Scientist: The target is a bacterial cytoplasmic protein: MQTPNTEKSPVELAAQDLFDFAVDREDIKAVLAALHPNAQTPRHTLEYELAILKIISVGWSLAYFLEHSPHKAALAENFWDGVREFSQTVSTTSGLMTGQNIDYFQILKDRLNTYVGAMNEKTDATEPAAVIGPEFARTCGNADDVFTVMTGARLFIATIGSVKSYLEEVKLR

The starting binder is a nanobody: QVQLVESGGGLVQAGGSLRLSCAASGSIRYIIGMGWYRQAPGKQRELVAAIILYGEPHYADSVKGRFTLSRDNAKNTVYLQMNSLKPEDTAVYYCNVVTSGSYWGQGTQVTVSS

The predicted pose of the binder on its target:
């Protein structure tokens, strides 16, 4: 007698793919490989904040591209559940390896509020990347460094483009 | 599966320097933590230095100011620069890399003679 397999819905599979994309490092490596040598932000700081920005950009993209989709709530819930589990592992690992307590999910929520707040204060005529780039640079502590601004904007643009294409491919938009 | 390749151990006189490296390979989508532990004869394994995600390096008090942990994210490699070595730094040094699972190197011997 064949045992039943656990079935995942198309939404659950998509949320898993989007989570895997959100935590994948290859886009961050690519953006940093193109970084201008005169950039003032330390590479370590850029890597930390870009990793956070990518996760947030995927989450924001889901809300944005699925605004009128019946799949919006379920996909977002499953995506953020995956991020929460990942964040718990980060926090546990930090405690075990360094003895320091980090609430990584709270860090992500605080950054999400920062970026969304910046977006809400801009006019509808302003492109999201033009808001995100400067806010990324402010978060890095170098608001006036054009190379840091461009780096954040480039990751955001690449990320939202990839999410849009994916959602069209799997027909959830 | 993740594979770790450690190098750089050996014998050195007190006051000398060594550089350990640990390269991770395999199916790695993300790295949550990378670091070094050491175990001296008759003692428990102890943390030397670690990086969680892309944060600042964390060091055991006994090595602060003498050891520097760094990484090359393009190569998934972490380095431990050990300066001003003391006989009490003599131990087997183990690389630890945490992804979805936790992986350990085979260990590399560091011996500091007086």
């Amino acid at each position: 007698m064949q045992t039943p397999n656990t079935e995942k819905s198309p939404v659950e599979l998509a949320a898993q793919d989007l989570f895997d994309f959100a935590v994948d490092r290859e886009d961050i490596k690519a953006v940093l490989a193109a970084l201008h040598p005169n950039a003032q932000t330390p590479r370590h700081t850029l890597e930390y904040e870009l990793a956070i920005l990518k996760i947030i950009s995927v989450g924001w993209s889901l809300a944005y591209f699925l605004e009128h989709s019946p799949h919006k709530a379920a996909l977002a819930e499953n995506f953020w559940d995956g991020v929460r589990e990942f964040s718990q592992t980060v926090s546990t690992t930090s405690g075990l390896m360094t003895g320091q307590n980090i609430d990584y999910f709270q860090i992500l929520k605080d950054r999400l509020n920062t970026y969304v707040g910046a977006m809400n204060e801009k006019t509808d005529a302003t492109e999201p990347a033009a808001v995100i780039g400067p806010e990324f640079a402010r978060t890095c502590g170098n608001a006036d460094d054009v190379f840091t601004v461009m780096t954040g904007a480039r990751l955001f643009i690449a990320t939202i483009g990839s999410v849009k294409s994916y959602l069209e491919e799997v027909k959830l938009r | 599966q993740v594979q770790l390749v450690e190098s750089g151990g050996g014998l050195v006189q007190a006051g000398g320097s060594l550089r350990l490296s640990c390269a991770a390979s395999g199916s790695i989508r993300y790295i949550i933590g990378m670091g070094w532990y050491r175990q001296a004869p008759g003692k428990q394994r102890e943390l030397v230095a670690a990086i969680i995600l892309y944060g600042e390096p964390h060091y055991a008090d006994s090595v602060k100011g003498r050891f520097t942990l760094s990484r090359d994210n393009a190569k998934n490699t972490v380095y431990l620069q050990m300066n001003s070595l003391k006989p009490e730094d003599t131990a087997v040094y183990y690389c630890n890399v945490v992804t979805s699972g936790s992986y350990w190197g085979q260990g590399t011997q560091v011996t500091v003679s007086s």

Where do they meet?

Colleague: On a mostly helical site. The target's F86, V90, T93, M97 and Y104 offer a largely hydrophobic surface, while its D20, D24, R25, K29, H44 and E47 supply polar partners. Numbering runs sequentially along each chain, with no antibody scheme. All structures and binding effects here are computed, not measured.

Scientist: If the binder replacements G33→A and M34→R were the only differences from the start, would binding remain the same?

Colleague: No, it is predicted to increase. In CDR1, A33 rests against the target's M97, which glycine only grazed. R34 gives up methionine's faint contact with M97 and sits near the target's R25, normally an unfavorable pairing of like charges. This round cannot separate the replacements, and both enter the parent sequence, the best design so far.

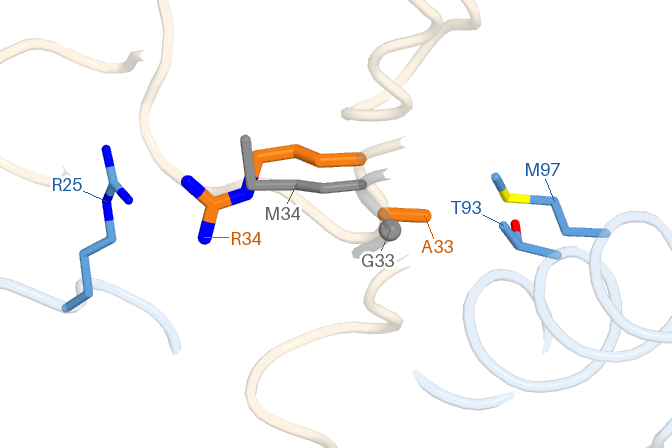
G33→A and M34→R, with old side chains gray, new ones orange, and target residues R25, T93 and M97 blue. These views use one predicted model apiece and draw its polar contacts as dashes; only those that persist from model to model count as bonds in the text.

Scientist: Is binding impaired by Y54→I with N96→S?

Colleague: Yes, severely, in the prediction. In the parent sequence, CDR2's Y54 lies against the target's E47, Y48 and A51, and CDR3's N96 brushes its M97. The variant cannot be placed reliably, and neither replacement can be singled out. Both are dropped.

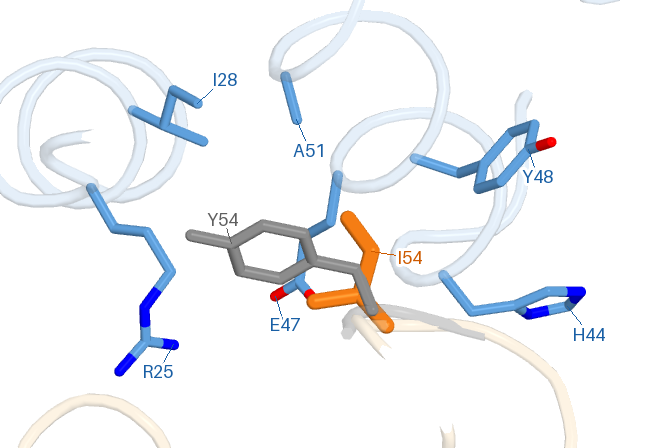
Y54→I amid target residues including E47, Y48 and A51.

Scientist: Is the L53→M variant worth synthesizing if my goal is tighter binding?

Colleague: Likely so, since predicted binding improves. This CDR2 residue keeps leucine's contacts with the target's V90 and Y104 and adds F86, perhaps because a longer, flexible chain follows the hydrophobic surface better. The binder's R29 also gains a salt bridge to the target's D24. M53 is carried forward.

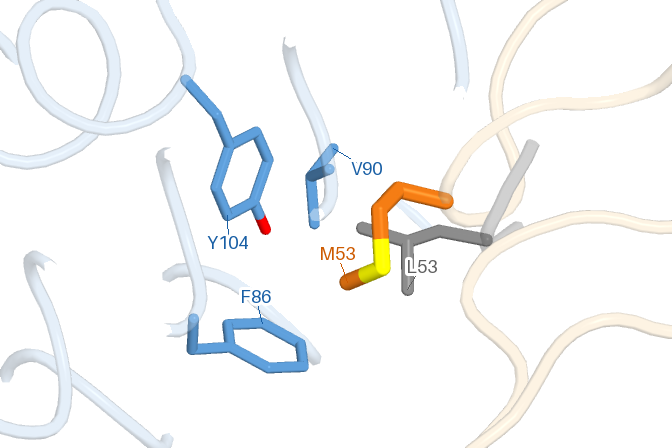
L53→M beside target residues F86, V90 and Y104.

Scientist: Should I expect Y54→G to boost binding?

Colleague: Yes, a boost is predicted. Tyrosine leaned on the target's E47 and A51, whereas glycine hardly reaches the surface. However, the binder's M53 now meets target Y48, its E56 meets target H44, and its N73 gains a backbone hydrogen bond with target K29. Removing the ring may let these residues settle closer. G54 joins the parent sequence.

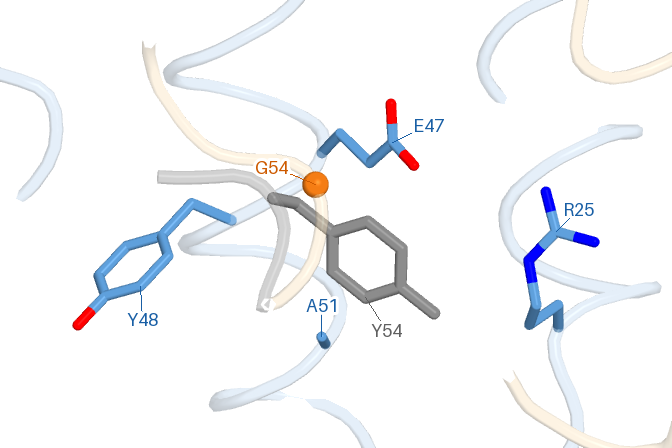
Y54→G with target residues R25, E47, Y48 and A51.

Scientist: If I32→L were the only difference from the parent sequence, would binding remain the same?

Colleague: No, it is predicted to fall sharply. I32 in CDR1 nestles among the target's F86, T89, V90 and T93, and with leucine no dependable complex emerges. The two side chains are the same size, so where they branch probably matters. I32 stays.

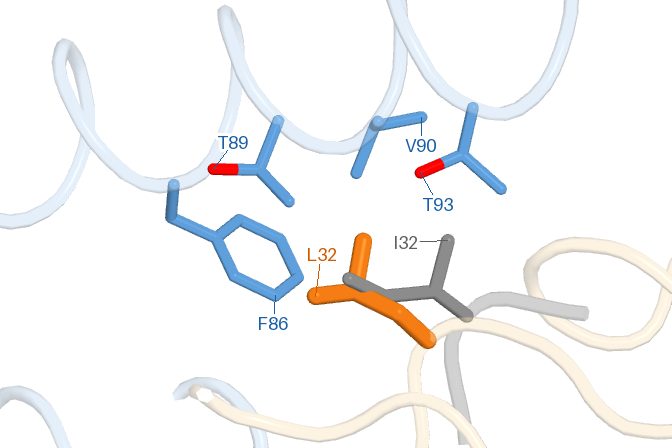
I32→L with target residues F86, T89, V90 and T93.

Scientist: Is binding impaired by N96→Y?

Colleague: Not at all; modelled binding is enhanced. Asparagine only skimmed the target's M97, while tyrosine lies against it. Aromatic rings pair well with methionine's sulfur and nonpolar chain, a plausible reason for the gain. Y96 is kept.

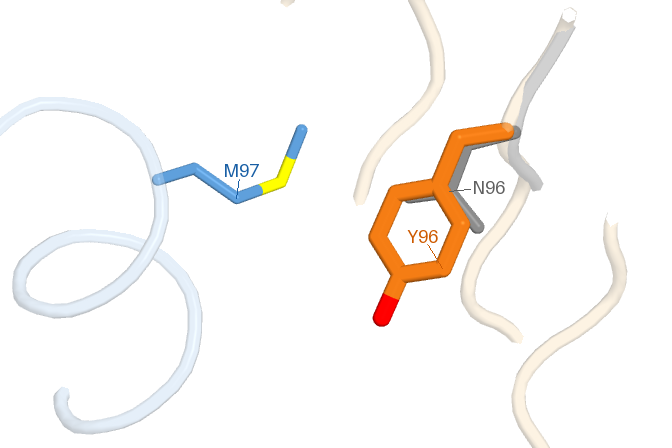
N96→Y beside the target's M97.

Scientist: Is I52→L worth synthesizing for tighter binding?

Colleague: No, it is expected to bind far worse. CDR2's I52 sits against the target's S94 and T98, but the leucine variant has no trustworthy placement, so its contacts cannot be compared. Isoleucine's shape may matter here too, and it stays.

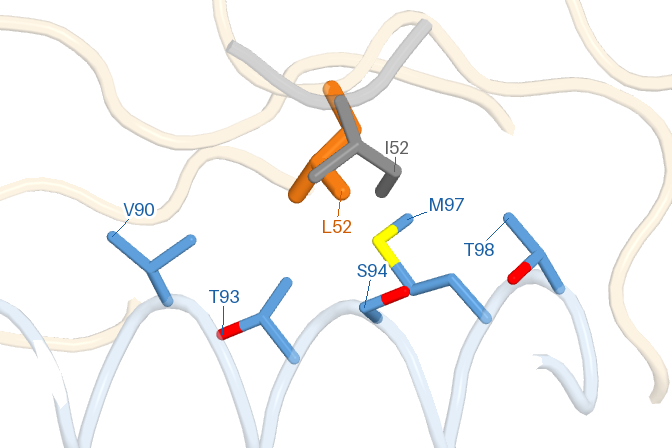
I52→L near target residues including S94, M97 and T98.

Scientist: Should I expect I32→M to boost binding?

Colleague: No, expect a steep decline. Methionine still reaches the target's F86, T89 and V90 but misses T93, and the binder's N73 loses its hydrogen bond to target R25. Together with the leucine round, this suggests that hydrophobicity alone is insufficient and that isoleucine's branch near the backbone fits best. The replacement is discarded.

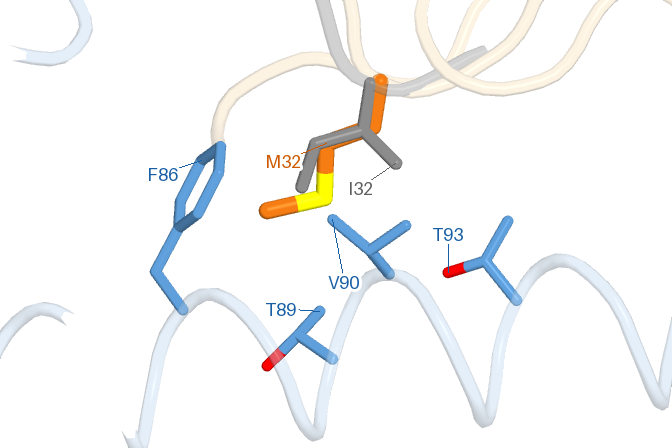
I32→M with target residues F86, T89, V90 and T93.

Scientist: With I52→S and M53→F as the only differences, would binding remain the same?

Colleague: No, computed binding drops greatly. S52 hydrogen-bonds to the target's S94 but loses isoleucine's contact with T98. F53 retains target V90 and Y104, trading Y48 and F86 for A51. Despite new hydrogen bonds elsewhere, the binder's I31 and Y37 part from target R25 and M97, respectively. Either the small polar serine or the rigid ring could be responsible, and neither is kept.

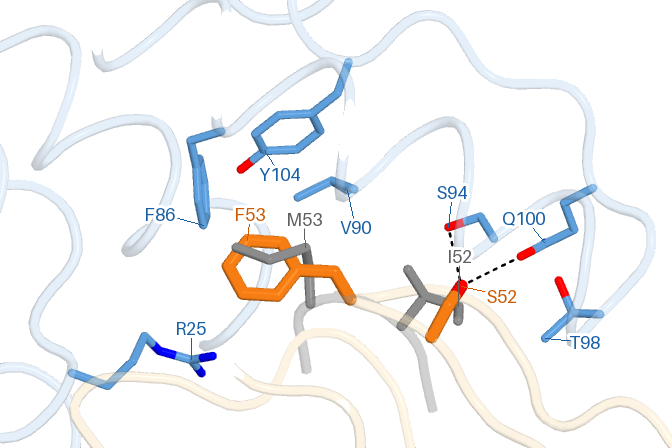
I52→S and M53→F among target residues including F86, V90, S94, T98 and Y104.

Scientist: Is binding impaired by R29→W?

Colleague: Yes, it is predicted to weaken. At this CDR1 position, tryptophan preserves the contacts with the target's D20 and D24 and the backbone hydrogen bond with its R25, but cannot form the salt bridge to D24. That acidic patch seems to prefer a positive charge, so R29 stays.

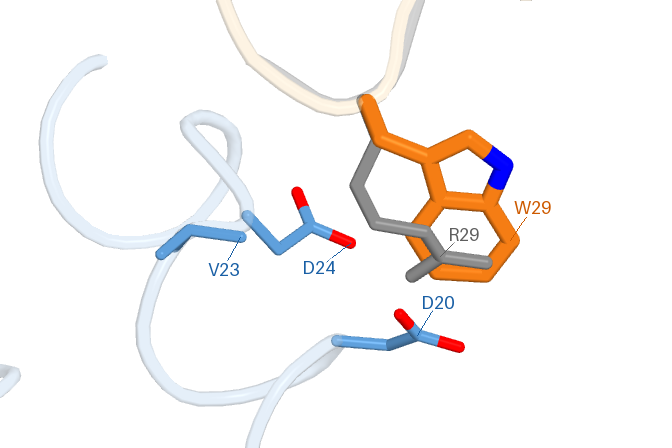
R29→W beside target residues D20, V23 and D24.

Scientist: Is the E56→S variant worth making if I want tighter binding?

Colleague: Probably not; predicted binding looks about unchanged. Both side chains touch the target's H44 from CDR2, suggesting that glutamate's charge and length add little. The parent sequence keeps E56.

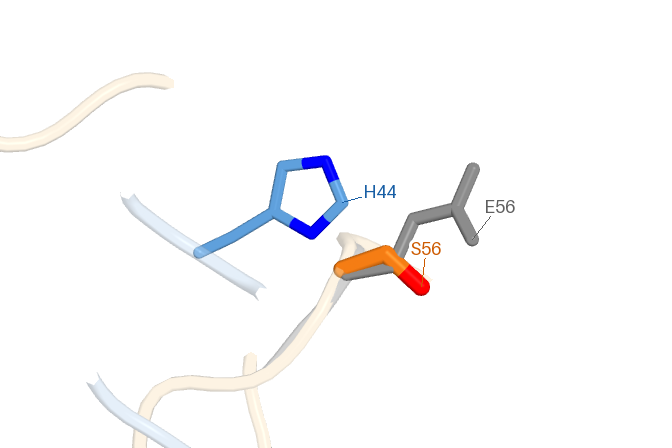
E56→S beside the target's H44.

Scientist: Should I expect a boost from Y30→F?

Colleague: No, expect essentially no change. Either ring at this CDR1 position rests on the target's V23 and F86, so the hydroxyl appears dispensable. Y30 remains.

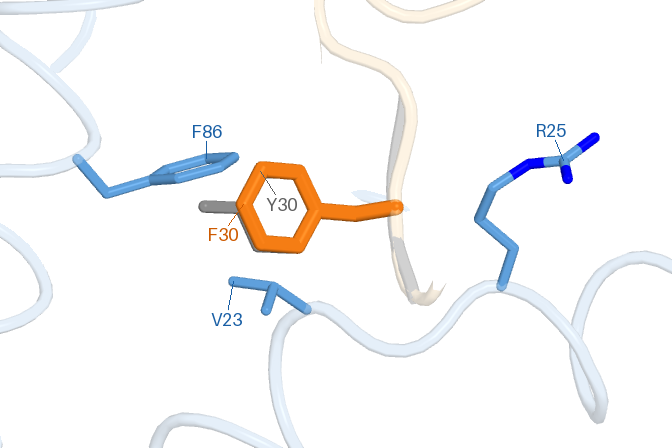
Y30→F with target residues V23, R25 and F86.

Scientist: If R29→H and G54→V were the only differences, would binding hold steady?

Colleague: No, a large decrease is predicted. H29 loses arginine's salt bridge to target D24 and the backbone hydrogen bond with target R25, leaving only glancing contact. V54 reaches the target's E47 and Y48, but the binder's M53 loses Y48. Both replacements could contribute, and both are dropped.

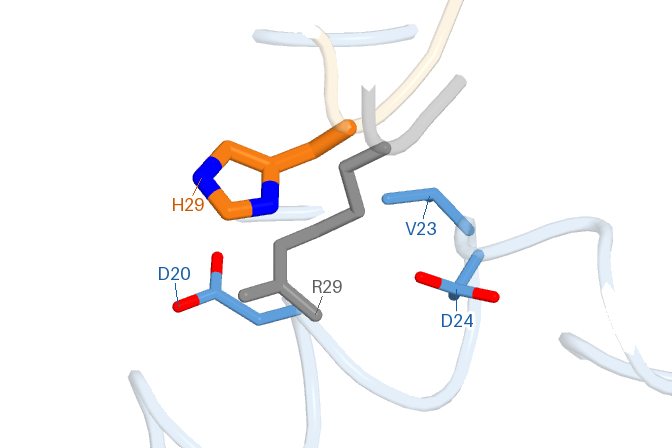
R29→H with target residues D20, V23 and D24.

Scientist: Is binding impaired by G54→H?

Colleague: Yes, according to the prediction. Histidine contacts the target's E47 and Y48, which glycine scarcely reached, and even hydrogen-bonds to E47. Yet the binder's M53 loses target Y48, and its N73 loses the backbone hydrogen bond with target K29. Both interactions arrived with glycine, so bulk here may cost more elsewhere than it gains locally. G54 stays.

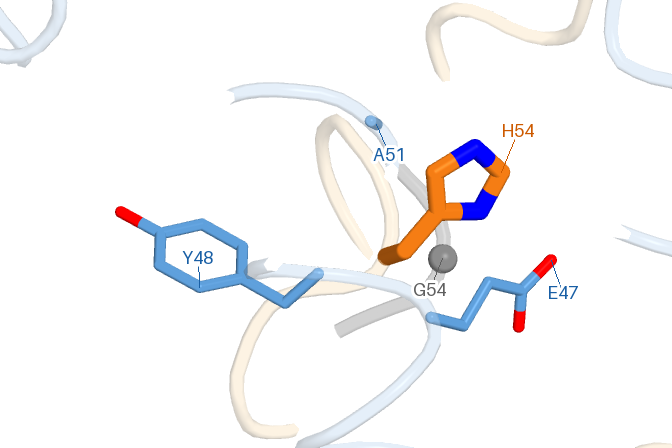
G54→H beside target residues E47, Y48 and A51.

Scientist: Is G55→H worth synthesizing for tighter binding?

Colleague: No, it is expected to bind worse. This CDR2 glycine only brushes the target's H44 and Y48. Histidine settles against Y48, and the binder's R34 gains a salt bridge to target E47, so the contacts don't explain the decline. The loop may need glycine's backbone freedom. G55 is retained.

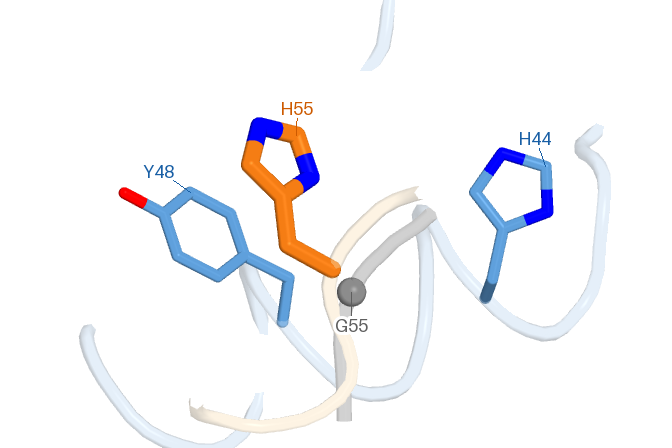
G55→H with target residues H44 and Y48.

Scientist: Should I expect R34→M, restoring the starting residue, to boost binding?

Colleague: No, expect a large decline. Methionine removes the like-charge pairing with the target's R25 but makes no lasting contact itself. The binder's I31 loses contact with R25, and its N73 loses hydrogen bonds to target R25 and K29. This round isolates R34 as important in the current parent sequence, perhaps because it positions nearby residues. It stays.

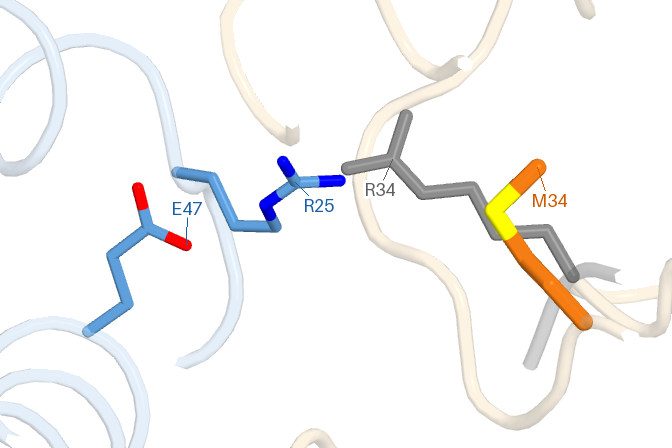
R34→M with target residues R25 and E47.

Scientist: Which design comes out best overall?

Colleague: The one carrying G33→A, M34→R, L53→M, Y54→G and N96→Y: QVQLVESGGGLVQAGGSLRLSCAASGSIRYIIARGWYRQAPGKQRELVAAIIMGGEPHYADSVKGRFTLSRDNAKNTVYLQMNSLKPEDTAVYYCYVVTSGSYWGQGTQVTVSS

Its interface is modelled with confidence, and it is predicted to bind far better than the start.

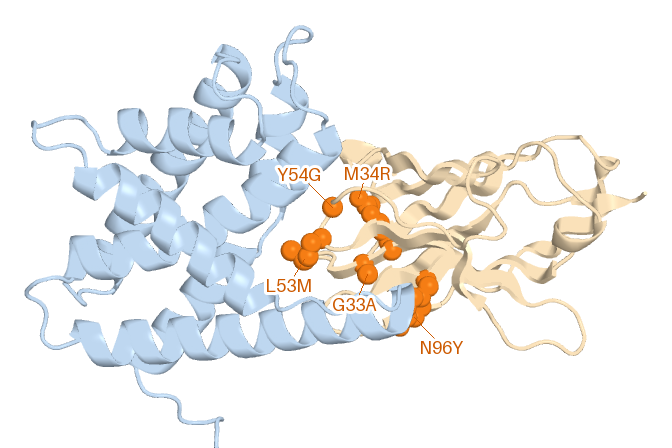
The whole final complex, with the target pale blue, the binder pale orange, and side chains that differ from the start as orange spheres.

Scientist: So what does this target want from a binder?

Colleague: The predictions favor closely fitted hydrophobic side chains: isoleucine at binder position 32 against target F86, T89, V90 and T93, isoleucine at 52 against target S94 and T98, and methionine at 53 spanning target Y48, F86, V90 and Y104. They also favor tyrosine at 96, joining the binder's A33, Y37 and L47 around target M97.

On the polar side, they favor arginine at 29 for the target's D24, and arginine at 34 despite the neighboring positive charge. The binder's framework residues R71, N73 and N76 supply polar links to target E47, R25 and K29, though no round tests them. Position 30 tolerates phenylalanine, and 56 tolerates serine.

For predicted binding, avoid swapping either isoleucine, even for leucine, removing either CDR1 arginine, or putting bulk in place of the glycines at 54 and 55, even when it adds contacts.